Client: My target is a DUF501 domain-containing protein from Actinomycetota, possibly just one domain of it: MDETEEQAVERLLGRKPKGPWSVCLSDGGGEPLVLETAPILEDGTPMPTIYWLIGRELRQEVSRIESRGGVRWADSNIDSNEIASSHERYRQQRESKIPSNYSGFRPSGGVGGTRRGVKCLHAHVAWQLMGGNDPVGIWVLEQIDY

My starting design is a 63-residue minibinder: NETEKYHKAFEYLEEGDFEGLEEVLREIFSEKETKRVLKEVKEAEDPEEELDEILSDHMNKLF

Predicted starting complex, target first:
């Protein structure tokens, strides 16, 4: 019996999603890599993160870079203006997915919920894989020869 | 709901009402975390930005 897309997402995420989602990138074997999620959950909760890196192998490789100080290195060595521009592009992408008639509280922050600097390499990689032109995600993917 | 707490926290911060802010933060975080968050916000160069980052991290965990 083949695993359904919903079953794969729940397995990779480790829980049942609490809002709308779709698989927007899969690997060559069909395993989901990036999950796109709604910026507003079903109960009105604002969600800063809209692209989730869920592919098991890639997630583990990124985690190894984090464990070796990759967050600090990226924050210290990658041009802060380029990082800030990536956060702004992320905010704009997320805002475009909120219904025009929405009057509730909106999510804020950029990649990984952070306005400046680098906090979560997984969030930056997911953003880059979705075409974000994220200098942090680019650097990480180069380290793992993606 | 979480959205109302979020909004109220920023209202208290704009007013400089740290007692009100603490009360709302207790509805979101544990006692220990509330004290830490309040300290970090009070000590930040930009308290609104710091609170926004802290609450955004919290919201990501709710998905």
């Amino acid at each position: 019996m083949d695993e359904t897309e919903e079953q794969a997402v729940e397995r990779l995420l480790g829980r049942k999603p609490k809002g709308p989602w779709s698989v927007c990138l899969s690997d060559g074997g069909g395993e989901p890599l990036v999950l796109e999620t709604a910026p507003i959950l079903e109960d009105g909760t604002p969600m800063p993160t809209i692209y989730w890196l869920i592919g098991r192998e890639l997630r583990q490789e990124v985690s190894r870079i984090e464990s070796r100080g990759g967050v600090r290195w990226a924050d210290s060595n990658i041009d802060s203006n380029e990082i800030a521009s990536s956060h702004e592009r992320y905010r704009q992408q997320r805002e475009s997915k909120i219904p025009s008639n929405y009057s509730g509280f909106r999510p804020s922050g950029g990649v990984g919920g952070t306005r400046r600097g680098v906090k979560c390499l997984h969030a930056h990689v997911a953003w880059q894989l979705m075409g974000g032109n994220d200098p942090v995600g680019i650097w990480v993917l180069e380290q793992i020869d993606y | 709901n979480e959205t109302e707490k979020y909004h109220k926290a920023f209202e208290y911060l704009e007013e400089g009402d740290f007692e009100g802010l603490e009360e709302v933060l207790r509805e979101i975080f544990s006692e220990k975390e509330t004290k830490r968050v309040l300290k970090e916000v009070k000590e930040a160069e930009d308290p609104e930005e710091e609170l926004d980052e802290i609450l955004s991290d919290h919201m990501n965990k709710l998905f």

How does it sit on the target?

Consultant: It has no reliably predicted position. All structures and effects here are computed, with nothing measured in a lab.

Client: What does D52T do in the binder's fourth helix?

Consultant: D52 has no dependable contacts to lose. Predicted binding is essentially unchanged, and the threonine mutant is equally unsettled, so the start remains the running best.

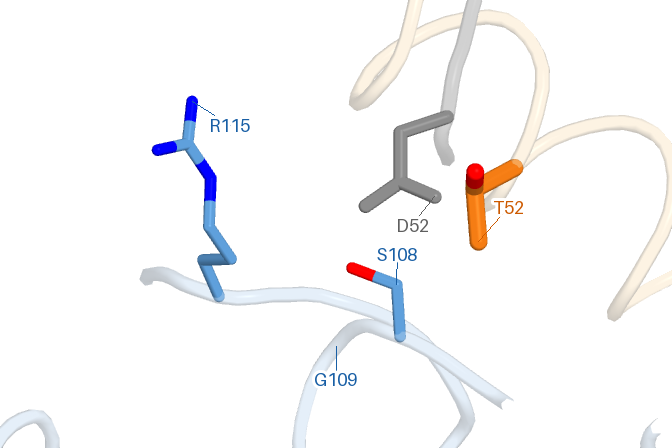
D52T near target S108, G109 and R115, with the old side chain gray, the new one orange and target residues blue. Only one of the repeated predictions is pictured each time, with dashes for its possible hydrogen bonds; only those that persist from model to model count as bonds in the text.

Client: And F63G, at the binder's C-terminus?

Consultant: F63 has no established partner in the start. The mutant is inferior by the score and still lacks a settled pose. Perhaps a large hydrophobic group is useful here, but no contacts show that.

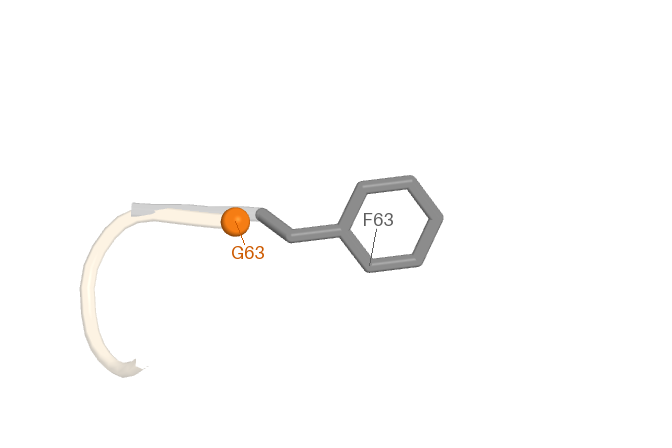
F63G, with the old binder laid onto the new pose and no target residue close enough to draw.

Client: What about Y6I in the first helix?

Consultant: Y6 also has no known partner. Isoleucine is predicted to be tolerated, without helping, and the binder's position stays uncertain.

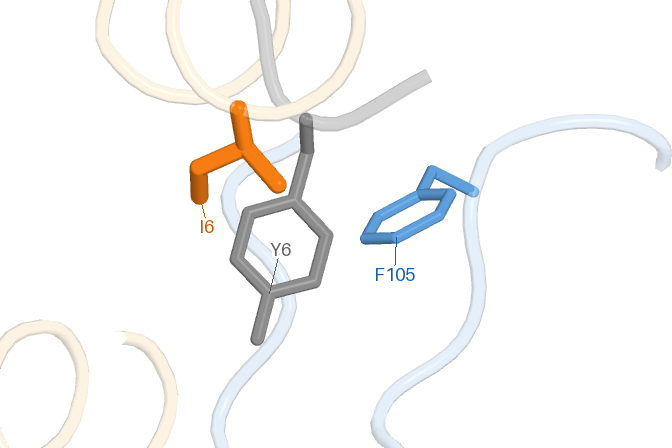
Y6I near target F105.

Client: Suppose I combine H7T and E53Y.

Consultant: Neither H7, in the first helix, nor E53, in the fourth, has a reliable contact. The pair gives a large predicted gain and becomes the running best, now with a defined pose. Y53 rests against target T114 and K119, while T7 only grazes target F105. An aromatic ring may suit the threonine methyl and lysine's hydrocarbon stem, though I cannot divide the credit between the substitutions.

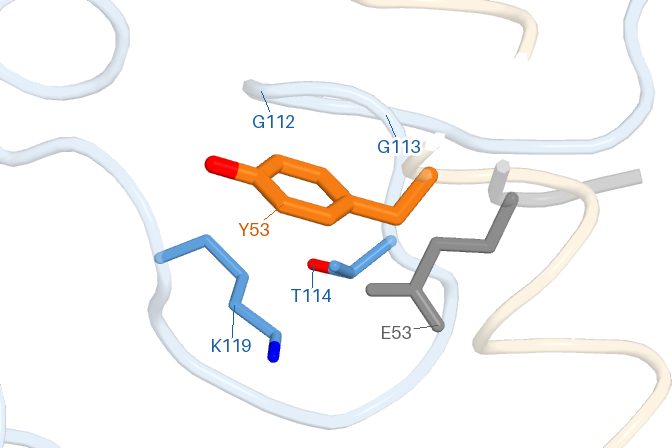
E53Y with target G112, G113, T114 and K119.

Client: On that background, how do E49Y and D52M fare?

Consultant: Binder E49 forms a salt bridge with target R116. D52 forms one with target R115 and hydrogen-bonds to S108 and the G109 backbone. Predicted binding is sharply reduced, and the pose becomes uncertain. Removing two acids from beside two arginines probably costs their charge pairing.

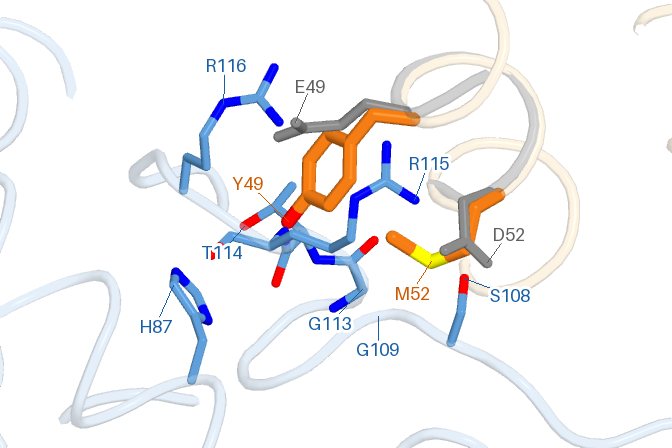
E49Y and D52M, laid onto the earlier pose, near target S108, G109, R115 and R116.

Client: What about M59D with L62V, near the binder's end?

Consultant: M59 nestles among target T45, P46, P48 and F105, while L62 brushes K18, L41 and T45. Together the substitutions are predicted to be severely damaging, leaving no dependable pose. A charge in that largely nonpolar patch is a plausible cause, although valine may contribute.

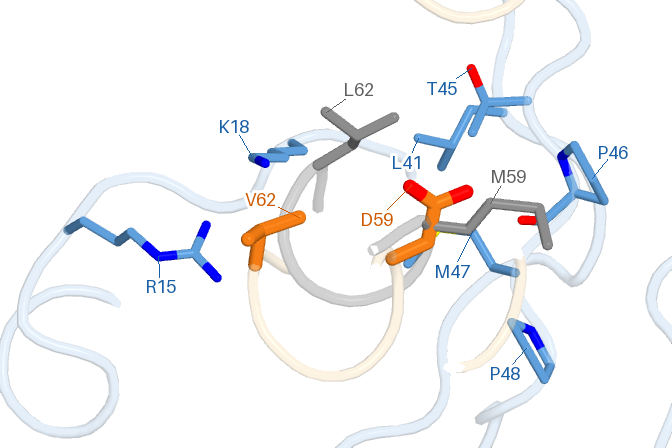
M59D and L62V near target K18, L41, T45, P46 and P48.

Client: And N60M with F63Q?

Consultant: Binder N60 lies against target M47, P48, T49 and W52, hydrogen-bonding to the side chain and backbone of T49. F63 now occupies a pocket of target L13, P17, G19, L35, T37, L41, M47 and W52, with a backbone hydrogen bond to K18. The predicted loss is large, and the binder has no clear placement. The swaps seem mismatched: methionine cannot reproduce the amide's hydrogen bonds, and glutamine is polar for such a greasy pocket.

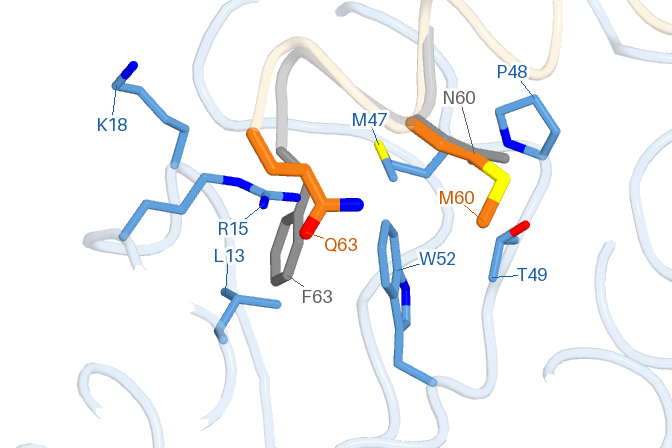
F63Q and N60M, laid onto the earlier pose, near target L13, M47, T49 and W52.

Client: How about D52S with L62Y?

Consultant: D52 holds target S108, G109 and R115, whereas L62 only skims K18, L41 and T45. This mutant is far inferior by the score, with an unresolved pose. Serine lacks aspartate's charge, and tyrosine may crowd its neighbours; either could be responsible.

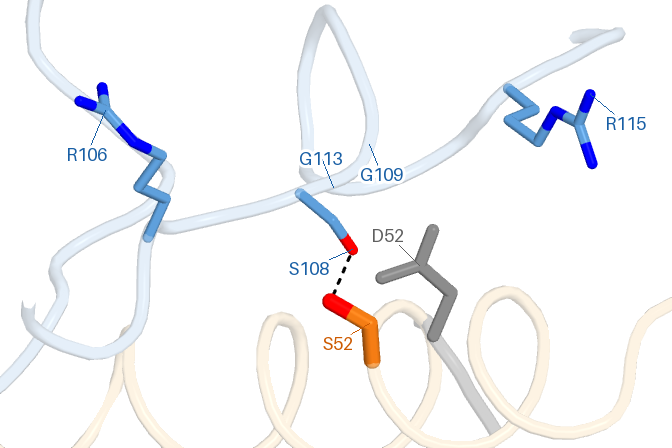
D52S near target S108, G109 and R115.

Client: What happens with E50F and S56R in the fourth helix?

Consultant: Binder E50 pairs with target K119, and S56 sits against target P48. The combination is predicted to impair binding greatly, and no firm pose survives. It removes an acid and puts a long positive side chain where a small one fits, so both repulsion and crowding are plausible.

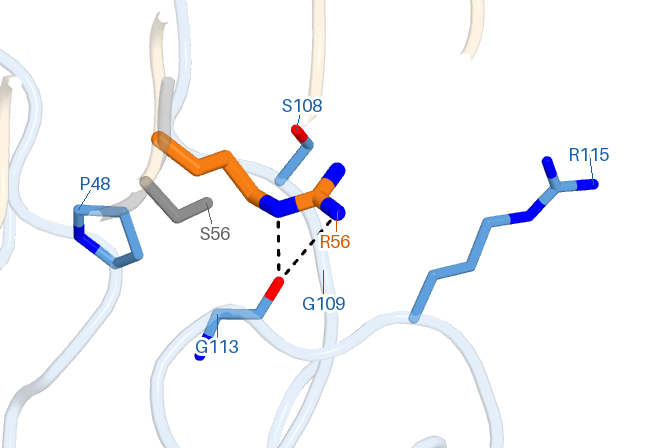
S56R near target P48, S108, G109 and R115.

Client: Consider D46Q with F63Y.

Consultant: D46, in the loop before the binder's fourth helix, makes a salt bridge to target R116, and F63 fills the hydrophobic pocket. Predicted binding is heavily reduced, with no trustworthy pose. Glutamine gives up the charge, while tyrosine's hydroxyl may be hard to accommodate in the pocket.

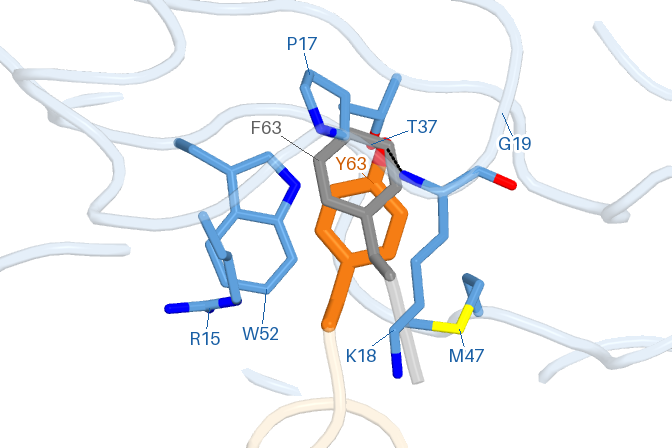
F63Y near target P17, G19, T37, M47 and W52.

Client: What if F63Y comes with N60K instead?

Consultant: That changes both the pocket residue and the asparagine bonded to target T49. The result is another large predicted loss without a settled pose. The shared tyrosine is suspect, but each partner substitution also removes a polar interaction, so neither mutant isolates it.

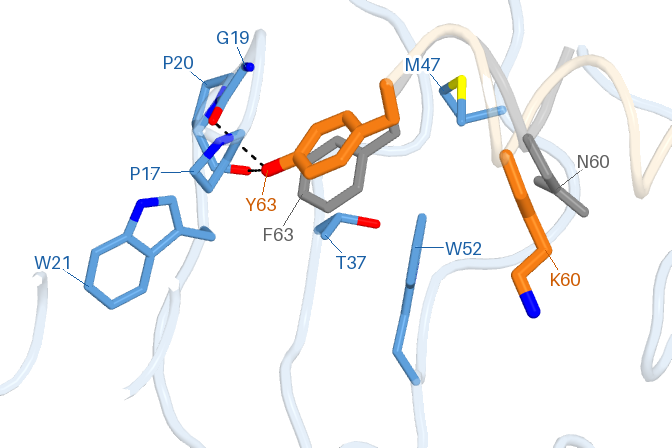
F63Y and N60K near target P17, G19, T37, M47 and W52.

Client: And E48R with E50S?

Consultant: Binder E48 just reaches target R115, and E50 pairs with K119. This mutant is predicted to be damaging, though it stays docked. Neither new residue keeps a steady contact. Binder D57 takes over K119, Y6 meets target P46, and T3 trades packing against F105 for a hydrogen bond to Y102. These adjustments apparently cannot offset a less negative surface facing basic residues.

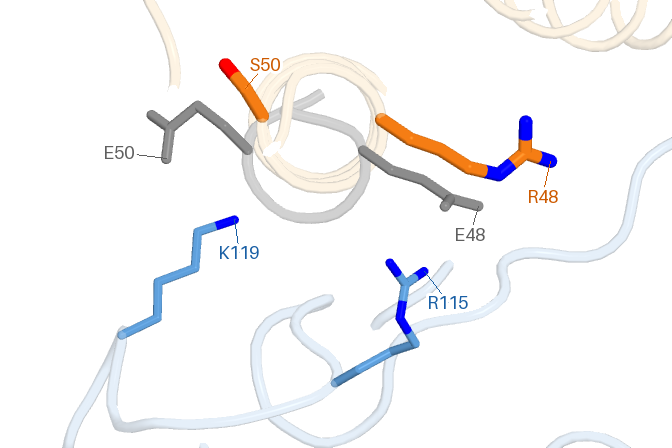
E48R and E50S with target R115 and K119.

Client: What about E48K with Y53A?

Consultant: E48 is at the edge of target R115, and Y53 leans on T114 and K119. Predicted binding is reduced. K48 finds no lasting partner, and A53 only brushes target G113, T114 and K119. Binder D57 gains a salt bridge to K119, while D46 loses its bridge to R116. This fits a useful role for the ring, but the charge reversal could also explain it.

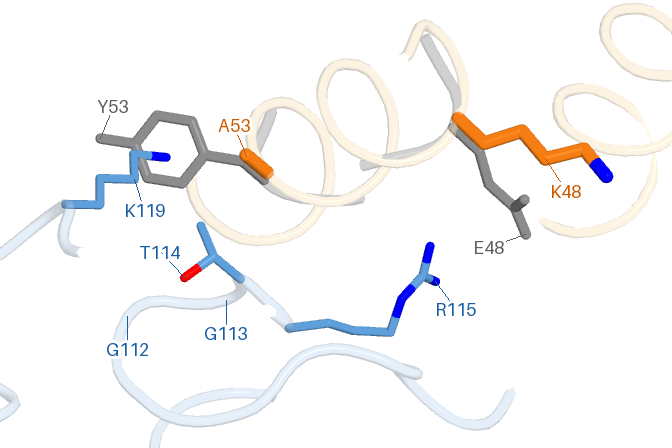
Y53A and E48K with target G113, T114, R115 and K119.

Client: How does Y6F do alone?

Consultant: In the running best, binder Y6 lies against target F105. Removing its hydroxyl brings a predicted loss. F6 keeps that contact, but binder D46 and D52 lose their salt bridges to R116 and R115. Meanwhile E49 gains packing against R115, and D52 bonds to the S108 backbone. The binder may shift a little; the local contacts do not explain why.

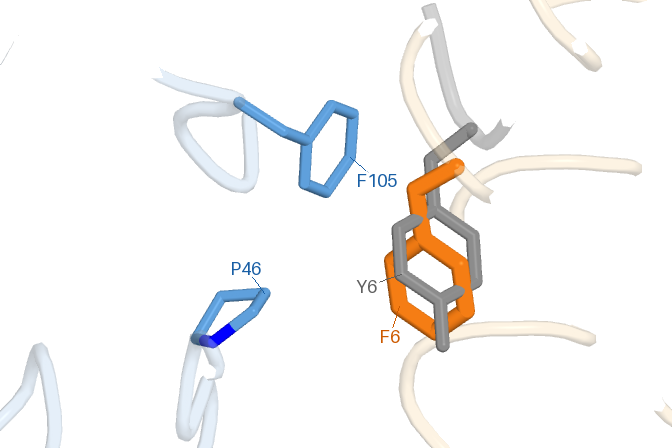
Y6F with target P46 and F105.

Client: And N1F with E48Q?

Consultant: Both positions are peripheral, with binder N1 grazing target G104 and E48 grazing R115. The pair is predicted to impair binding severely. F1 brushes target D43 and T45, Q48 stays near R115, and D52 gains packing there. Binder T3 loses its hydrogen bond to the F105 backbone, and M59 loses contact with F105 too. A looser hold on that residue may matter, as may the missing charge.

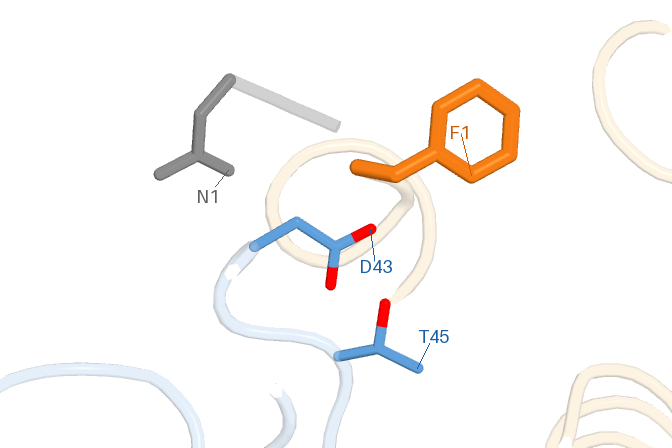
N1F, with the old binder laid onto the new pose, near target D43 and T45.

Client: What about E49Y with F63M?

Consultant: E49 pairs with target R116, and F63 sits in the pocket beside M47 and W52. By the score this mutant is much inferior, and its placement is uncertain. Methionine is hydrophobic but may fill the pocket less well than a ring, and the salt bridge is sacrificed too.

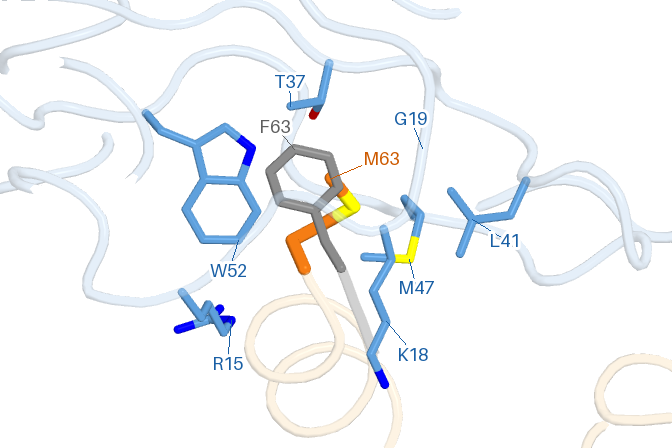
F63M near target G19, T37, L41, M47 and W52.

Client: And E49K by itself?

Consultant: That reverses the charge facing target R116. It is predicted to be damaging. K49 pairs with target D75 instead, and binder E48 takes over R116. Binder T3, Y6 and F10 lose their contacts with target F105, as N1 moves onto it and F10 meets R115. The new salt bridge seems to come at the cost of displacing the first helix.

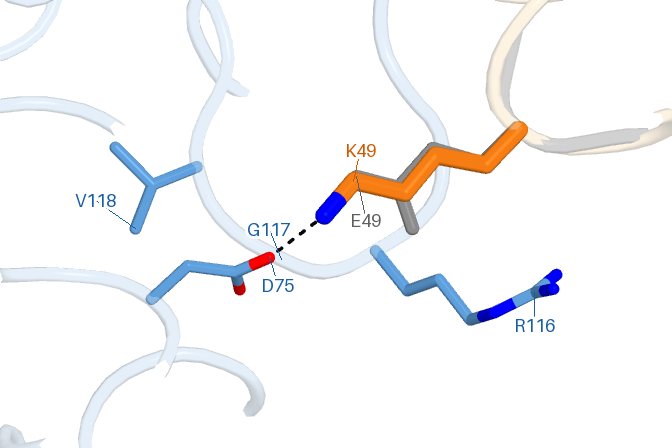
E49K, with the old binder laid onto the new pose, near target D75 and R116.

Client: What do F10I and D52S do together?

Consultant: Binder F10 rests on target F105, and D52 engages S108, G109 and R115. Predicted binding is greatly reduced, with no reliable pose. Losing aromatic packing and a carboxylate could weaken two parts of the interface at once.

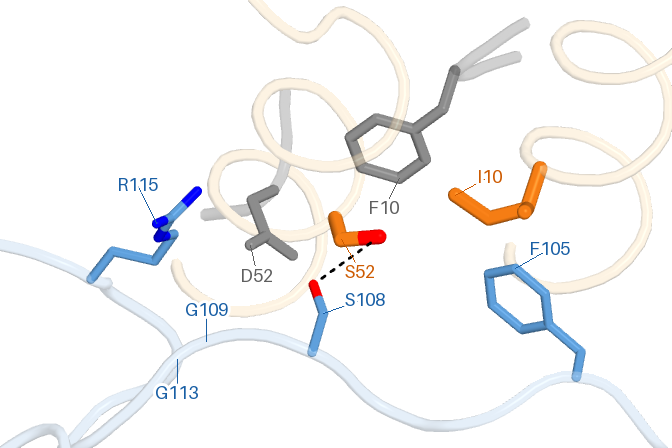
D52S and F10I near target F105, S108, G109 and R115.

Client: What about D52E?

Consultant: The aspartate hydrogen-bonds to target S108 and the G109 backbone, and pairs with R115. Glutamate is predicted to be strongly advantageous, making this the running best. E52 bonds to both the S108 and G109 backbones and the S108 side chain, and packs against both residues. It no longer bridges to R115, but binder E49 gains packing there. The extra methylene probably lets the carboxylate fit this loop better.

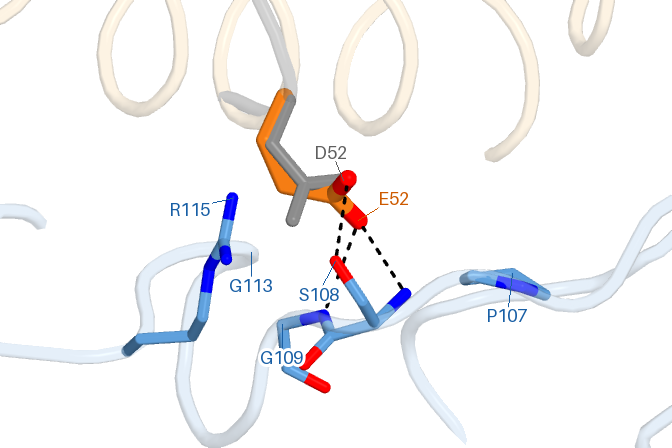
D52E with target P107, S108, G109 and R115.

Client: Which design is best overall?

Consultant: The one carrying H7T, D52E and E53Y. Its predicted binding is greatly improved over the start, and its modelled interface is well defined: NETEKYTKAFEYLEEGDFEGLEEVLREIFSEKETKRVLKEVKEAEDPEEELEYILSDHMNKLF

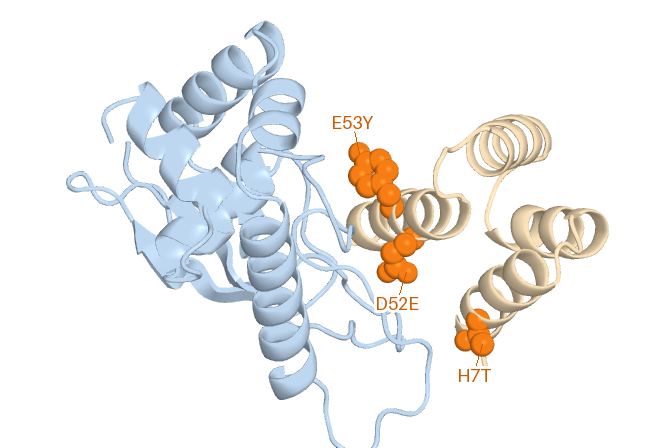
The final complex, with the target pale blue, the binder pale orange and side chains that differ from the start as orange spheres.

Client: So what does this target want from a binder?

Consultant: The predictions favor a hydrophobic anchor alongside an acidic patch. Binder F63 fills the pocket around target L13, L35, M47 and W52, and N60 supplies an amide for target T49. Nonpolar M59 covers target P46, P48 and F105, with small S56 against P48. From the first helix, T3 and the aromatic Y6 and F10 also gather on F105.

On the acidic side, binder D46 pairs with target R116, E48 and E49 pair with R115, and E52 reaches the S108 and G109 loop. Y53 lays its ring against target T114 and K119.

The predictions argue against removing or reversing those acids, putting charge at 59 or bulk at 56, and replacing N60, F63 or the rings that meet F105. Much of that evidence comes from paired substitutions, so the clearest single preferences are glutamate over aspartate at 52, glutamate over lysine at 49, and tyrosine over phenylalanine at 6.